The target is the head-tail adaptor protein from a marine sediment metagenome.

Target sequence: MGFRQMLNATGTIRRYSSGSPDAHGNPVKTWSDLATDVPCRLQPRRGREAVQPTQVVVGSHVLFLEIGTDITERDRVVVATLTYEVLFVGDAAGQGHHLEVELEMTKE

Starting minibinder: SNIADRILKQIDELEALAKGLSDEYRDSAVQDIKNLKTVVKENAGKLSDKDLKEIAKKAADILEKGYGDSEIQLRVFELILFIMDAAQ

Structure prediction before any mutation:
């Protein structure tokens, strides 16, 4: 049994970029899919009191990803049609075998 | 060992969560977690890689049942990951 086998969903990582300026010189911010069908496991949290005292940032959900997944705090993640803001990308307290990503559900 | 103590601490926390489940899941979850605890205690003096893999497999069965509770699922998943890292 391996970590990958316990990932039970797929997600899309979205990243914004500043495209070419519009006719008035304003940067155009566009969101696009950086990666699709990314194996993951998404777990909601029931309360903040269950969070480890040493955790710096706490979201509404934890996303588990394979190590080496290209994801940053500027990204969004879509799982099961819901969009989440990435708050923090952690490396499982230094174990280095997977990523634990703190997410906050966004509106729309 | 230090590894066994850490595993047992997490199992004790899981047992406490299971005791708060609804009647539908509570007795089954508590029994499954106690069975897991027994396996760890019987091998606590010397947890071989084989013992750790067996414990992880038993914990994975618990994760699969899930008992309708997200917090138990999260904690069991993290326990499995800790055990797998320890087993190398």
């Amino acid at each position: 049994m391996g970590f990958r086998q316990m990932l039970n969903a797929t997600g899309t990582i979205r990243r914004y970029s500043s495209g070419s300026p519009d006719a008035h010189g304003n940067p155009v911010k566009t969101w696009s899919d950086l990666a699709t069908d990314v194996p993951c496991r998404l777990q909601p949290r029931r309360g903040r009191e269950a969070v480890q005292p040493t955790q710096v940032v706490v979201g509404s959900h934890v996303l588990f990803l394979e190590i080496g997944t290209d994801i940053t705090e500027r990204d969004r993640v879509v799982v099961a049609t819901l969009t989440y803001e990435v708050l923090f990308v952690g490396d499982a307290a230094g174990q280095g075998h997977h990523l634990e990503v703190e997410l906050e559900m966004t509106k729309e | 060992s230090n590894i066994a103590d850490r595993i047992l601490k997490q199992i004790d926390e899981l047992e406490a969560l299971a005791k708060g489940l609804s009647d539908e899941y509570r007795d089954s979850a508590v029994q499954d977690i106690k069975n897991l605890k027994t396996v760890v205690k019987e091998n606590a003096g010397k947890l071989s890689d084989k013992d750790l893999k067996e414990i992880a497999k038993k914990a994975a069965d618990i994760l699969e049942k899930g008992y309708g509770d997200s917090e138990i699922q999260l904690r069991v998943f993290e326990l499995i990951l800790f055990i797998m890292d320890a087993a190398q």

All structures and effects described here are model predictions, and none has been tested at the bench.

With L81H, the binder is predicted to grip the target worse than the starting design does. Leu81, on binder helix 4, lies against the target's Phe3, Phe64 and His98, and with histidine there the complex cannot be modelled reliably. A polar imidazole is probably a poor match for this aromatic patch, and the starting design remains the current lead.

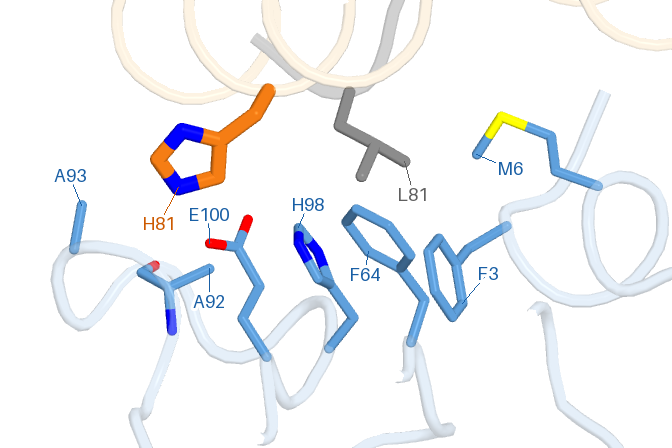
L81H, with the old side chain gray, the new one orange, and target residues including Phe3, Phe64 and His98 blue. Only one of the repeated predictions is pictured each time, with dashes for its possible hydrogen bonds; the text follows the consensus of the predictions, so the two can differ.

As a result of D69E, predicted affinity is essentially neither gained nor lost. Asp69, on helix 4, forms a salt bridge with the target's Arg46, while the longer glutamate finds no lasting partner. That suggests the bridge is worth little here. Asp69 stays.

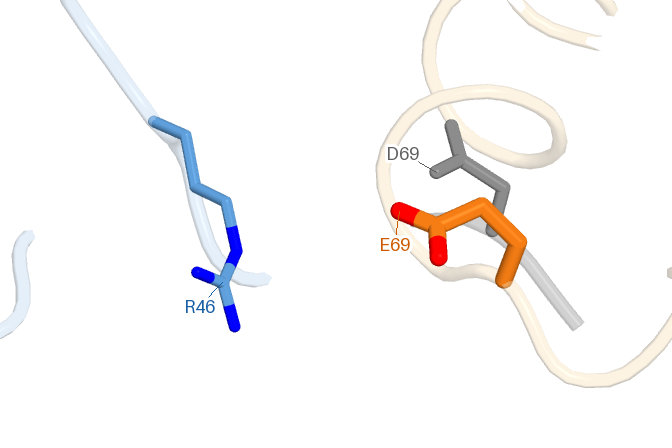
D69E beside the target's Arg46.

The modelled interaction between the target and the I80G mutant suffers. Ile80, on helix 4, rests against the target's Met6, and the mutant has no convincing binding mode. Glycine removes the hydrophobic side chain and tends to loosen a helix, and either could be responsible. Ile80 is retained.

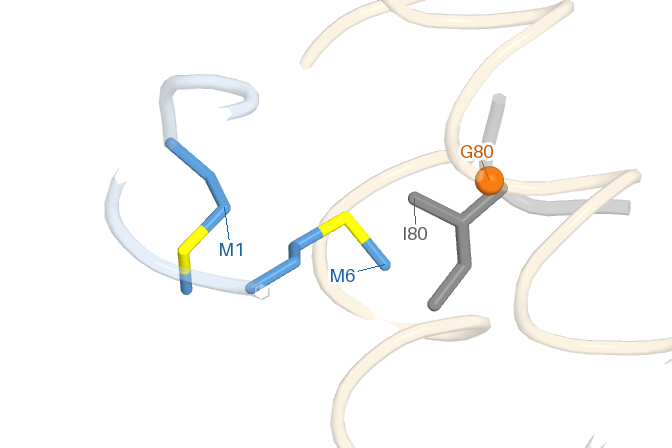
I80G with the target's Met1 and Met6.

Under F77W, binding is predicted to be worse. Phe77 reaches from helix 4 to the target's Phe3, Met6, Arg41 and Phe64, whereas tryptophan leaves the binder's placement uncertain. Both are aromatic, so I suspect the indole is too bulky for the space. The current lead is unchanged.

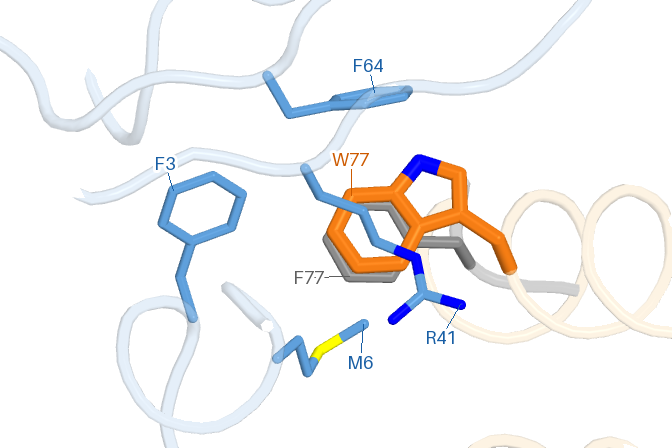
F77W among the target's Phe3, Met6, Arg41 and Phe64.

Computationally, the binder carrying D85I binds more favorably than the current lead, and replaces it. Asp85, on helix 4, touches and hydrogen-bonds to the target's His97; isoleucine gives up the bond but lies against both His97 and Gln95. This target loop seems to prefer nonpolar surface to a carboxylate. Elsewhere, binder Leu74 picks up the target's Arg45 and Val62, while binder Phe77 loses touch with Phe3.

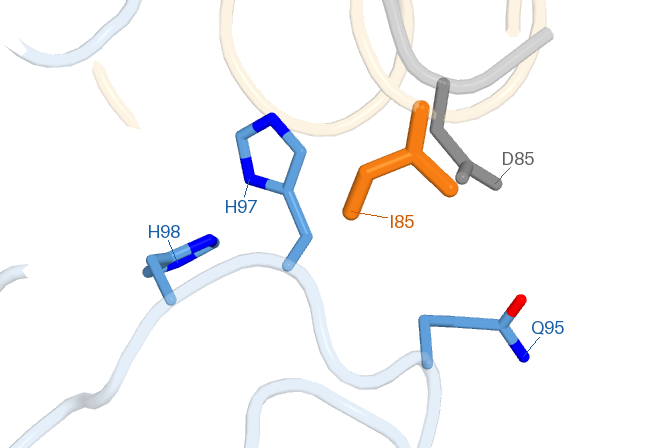
D85I with the target's Gln95, His97 and His98.

With L63D, the binder is expected to grip better, and this mutant becomes the current lead. Leu63, on helix 3, only grazes the target's Met6 and Arg41, whereas aspartate forms a salt bridge with that arginine. The likely gain is an underused hydrophobic group exchanged for a complementary charge. Binder Met84 also reaches the target's His97, and Leu74 lets go of the target's Arg45.

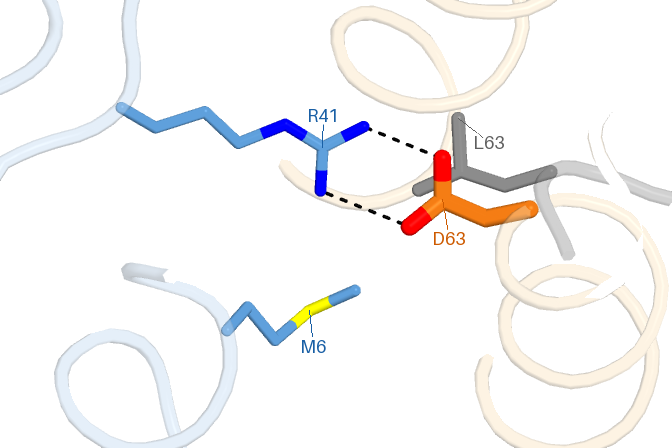
L63D near the target's Met6 and Arg41.

As a result of D69Y+L81S+Q88V, predicted affinity falls, and none of the three is kept. Tyr69 loses the bridge to the target's Arg46, and Val88, in the binder's tail, loses glutamine's faint contact with Gln95 and His97. Ser81 merely brushes the target's Phe3, His98 and Glu100 and no longer reaches Phe64. Among other rearrangements, the target's Arg41 switches from binder Asp63 to Asp32. Given L81H, losing Leu81 is my main suspect, though this mutant does not isolate it.

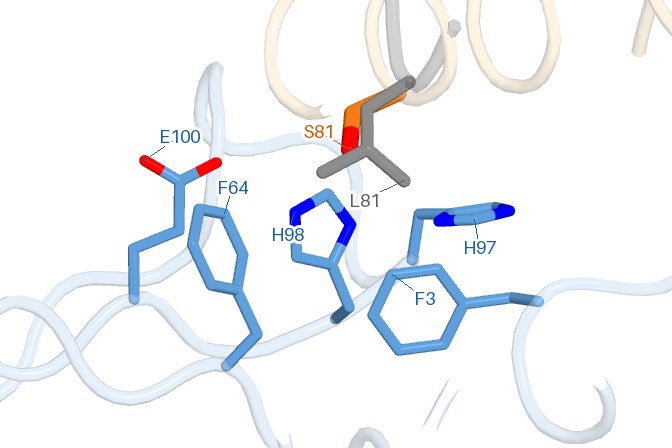
L81S with target residues including Phe3, Phe64, His98 and Glu100.

The computed interaction between the target and the A60P mutant suffers badly. Ala60, in helix 3, touches the target's Met1; proline holds no stable contact, and binder Met84 comes away from the target's Met1 and His97 as well. Proline lacks the amide hydrogen a helix needs, so the damage probably spreads through the backbone. Ala60 stays.

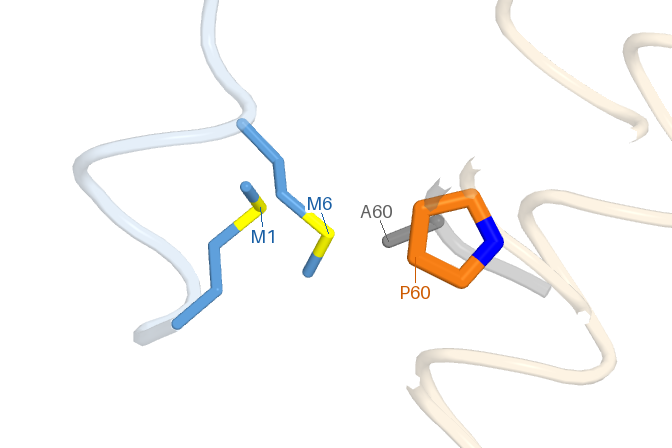
A60P with the target's Met1 and Met6.

Under S70D, predicted binding is about the same. Serine and aspartate at this helix 4 position both sit against the target's Pro44, and the added charge finds no partner. The current lead keeps its serine.

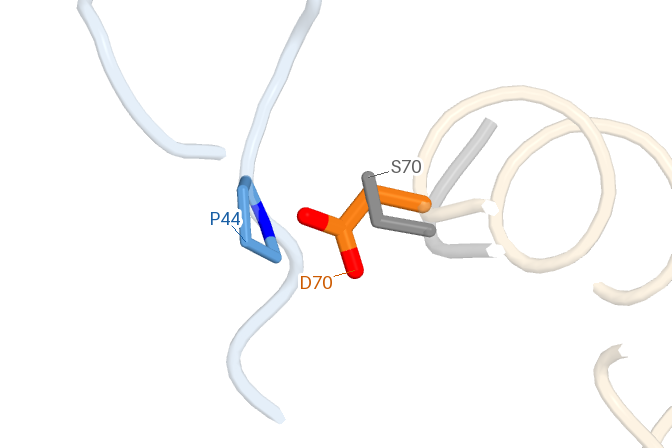
S70D beside the target's Pro44.

Computationally, the binder carrying D69L+E71R+F77L binds far less favorably than the current lead, and is dropped. No dependable complex emerges, so I can only reason from the old helix 4 contacts. Asp69 and Glu71 both meet the target's Arg46, and the substitutions remove both negative charges while adding a positive one. Leu77 also lacks the ring that lay against the target's Met6, Arg41 and Phe64. Electrostatics and packing may both contribute.

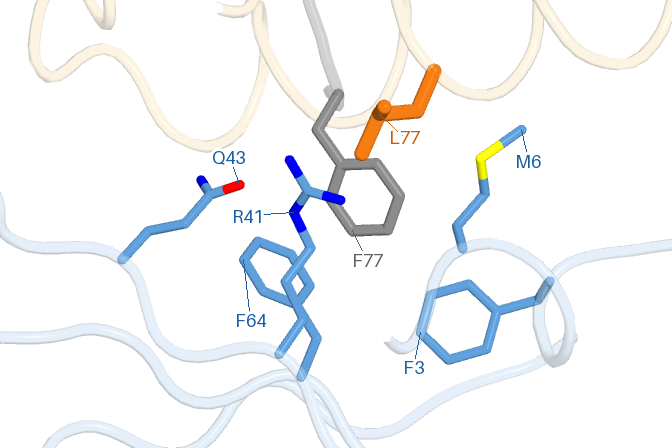
F77L among target residues including Met6, Arg41 and Phe64.

With S70M, the binder grips the target worse in the model, so methionine is not adopted. It touches the target's Pro44 just as serine does, but neighboring binder Asp69 loses its bridge to Arg46. Since D69E lost that bridge at no apparent cost, the contacts do not really explain this result.

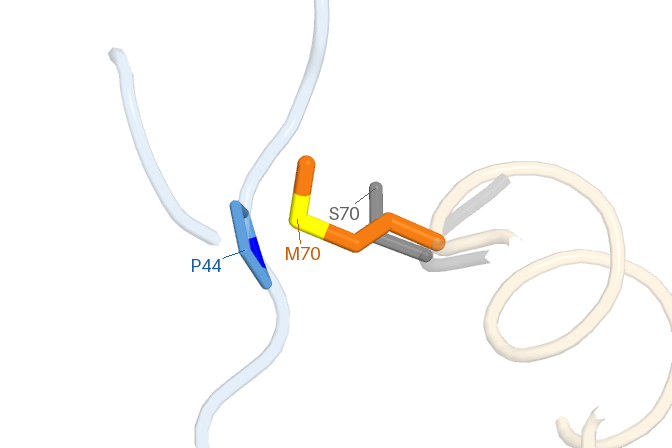
S70M beside the target's Pro44.

As a result of V39I+S70D+E78R, predicted affinity is gained, and all three pass into the current lead. On helix 4, Glu78 sat close to the target's like-charged Glu100; arginine turns this into a salt bridge and still touches Phe64, although it now lies near the target's positive Arg45. Asp70 keeps the target's Pro44 and adds a backbone hydrogen bond to Gln43. Position 39, on helix 2, has no persistent contact before or after, and binder Met84 loses His97. The charge reversal is the most attractive explanation, since S70D alone was neutral, but it is not tested separately.

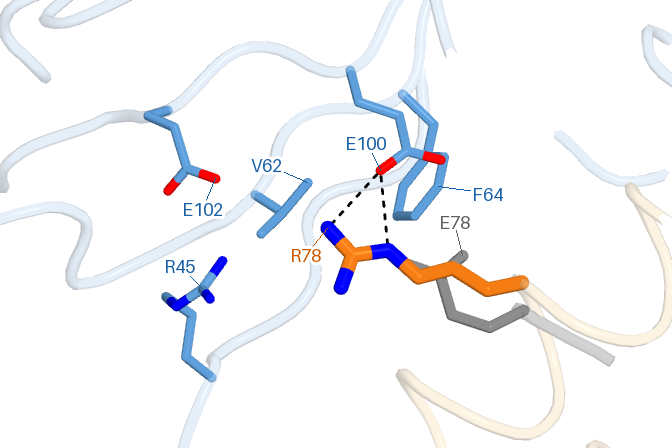
E78R with target residues including Arg45, Phe64 and Glu100.

The predicted interaction between the target and the A16K+Q73H+M84L mutant benefits, making it the current lead. Position 16, on helix 1, engages the target with neither side chain. On helix 4, Gln73 hydrogen-bonded to the target's Gln43, while histidine leans on Gln43 and bonds to Arg41. Leu84 keeps methionine's contacts with the target's Gly2 and Phe3 but not Met6.

The whole binder also shifts. Its Glu24 and Tyr25 take over the target's Pro44 from Asp70, its Asp32 replaces Asp63 opposite Arg41, and its Ala60 leaves Met1. The gain may come from this new seating, which recruits a loop and helix 2, and no single substitution can be credited.

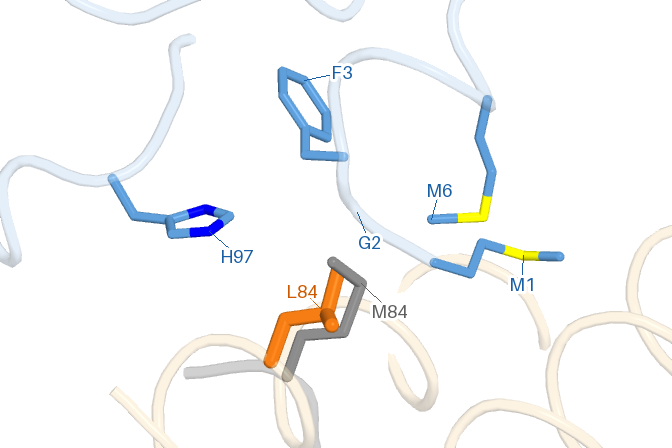
M84L with target residues including Gly2, Phe3 and Met6.

Under Y25F+D32I+L84Y, modelled binding is far worse, and the current lead stands. Phe25, in the binder loop, loses the target's Pro44, and Ile32, on helix 2, cannot pair with Arg41. The larger Tyr84 lies against the target's Met1 and Met6 instead of Gly2 and Phe3. The binder moves again, gaining contacts along the target's Pro44 to Arg46 but pulling its own Glu24 off Pro44 and its Asn35 and Ile39 off Met1. Together the substitutions appear to undo the hold of the loop and helix 2.

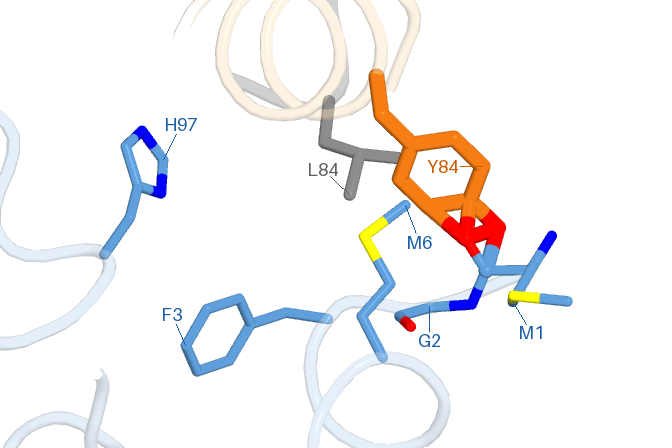
L84Y with target residues including Met1, Gly2, Phe3 and Met6.

Computationally, the binder carrying D70M+L74N+F77S compares very unfavorably with the current lead, and is discarded. In the lead's shifted position, Asp70 lies against the target's Arg46, hydrogen-bonds to its backbone and forms a salt bridge with Arg48. Leu74 and Phe77 both cover the target's Phe64, with Phe77 also reaching Phe3, Met6 and Arg41. The mutant cannot be placed with any certainty, plausibly because helix 4 now offers a nonpolar group to the charged loop and small polar groups to the hydrophobic patch.

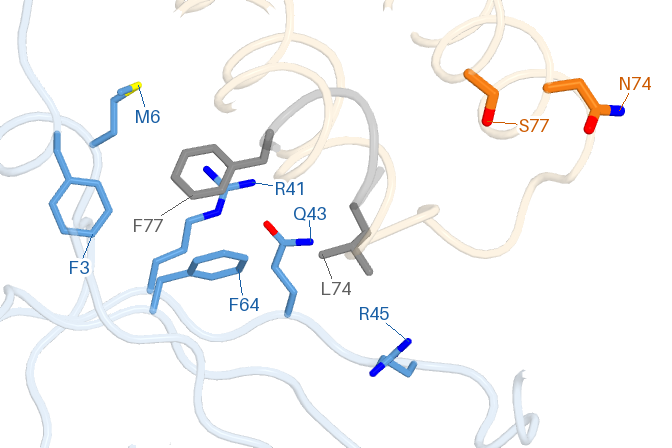
F77S and L74N, laid onto the earlier design's pose, with target residues including Phe3, Met6, Arg41 and Phe64.

With Y25D+D70Y+H73N, the binder is predicted to grip worse, and the substitutions are not kept. Asp25 loses the target's Pro44. Tyr70 spreads along the target's Pro44, Arg45 and Arg46 without aspartate's hydrogen bond or salt bridge, and Asn73 only skims Gln43, with no bond to Arg41. The binder shifts, and its Asp63 takes Arg41 back from Asp32. The new packing apparently does not repay the lost contacts, though the three effects cannot be separated.

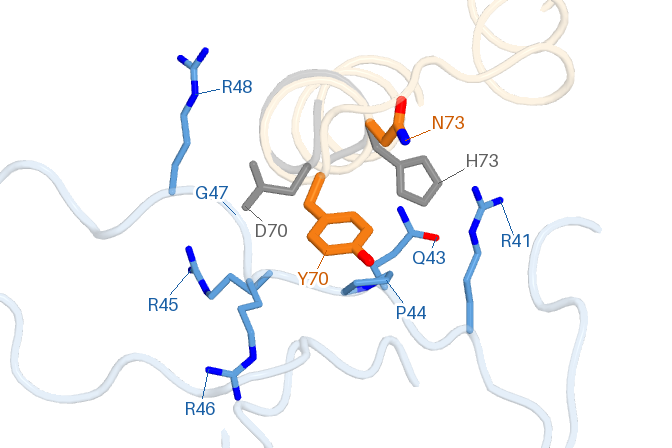
D70Y and H73N with target residues including Arg41, Gln43, Pro44, Arg46 and Arg48.

The best design overall is therefore A16K+V39I+L63D+S70D+Q73H+E78R+M84L+D85I, which has a confidently modelled interface and is predicted to bind far better than the start.

Final sequence: SNIADRILKQIDELEKLAKGLSDEYRDSAVQDIKNLKTIVKENAGKLSDKDLKEIAKKAADIDEKGYGDDEIHLRVFRLILFILIAAQ

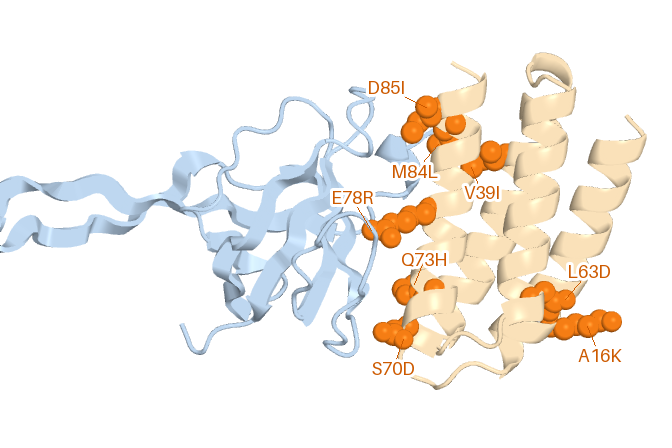
The whole final complex, with the target pale blue, the binder pale orange, and side chains that differ from the start as orange spheres.

Against this target, the predictions favor a hydrophobic helix face laid over Phe3, Met6 and Phe64. The binder supplies it with Phe77, Ile80 and Leu81, each of which fares worse in the one single substitution tried, flanked by Leu74 and Leu84. Binder Ile85 extends that surface to the target's Gln95 and His97.

Around this core, they favor complementary polar groups. The target's Arg41 suits a carboxylate, from binder position 63 or, in the final seating, Asp32, along with a hydrogen bond from His73. Binder Arg78 pairs with the target's Glu100 and binder Asp70 with Arg48, although Asp70, His73 and Arg78 improve the predictions only as parts of combinations. At the edges, binder Glu24 and Tyr25 cover the target's Pro44, while Asn35, Ile39 and Glu42 on helix 2 hold its Met1. The predictions argue against polar residues in the hydrophobic core, tryptophan at binder position 77, bulky uncharged side chains at 70, and proline or glycine in the contacting helices.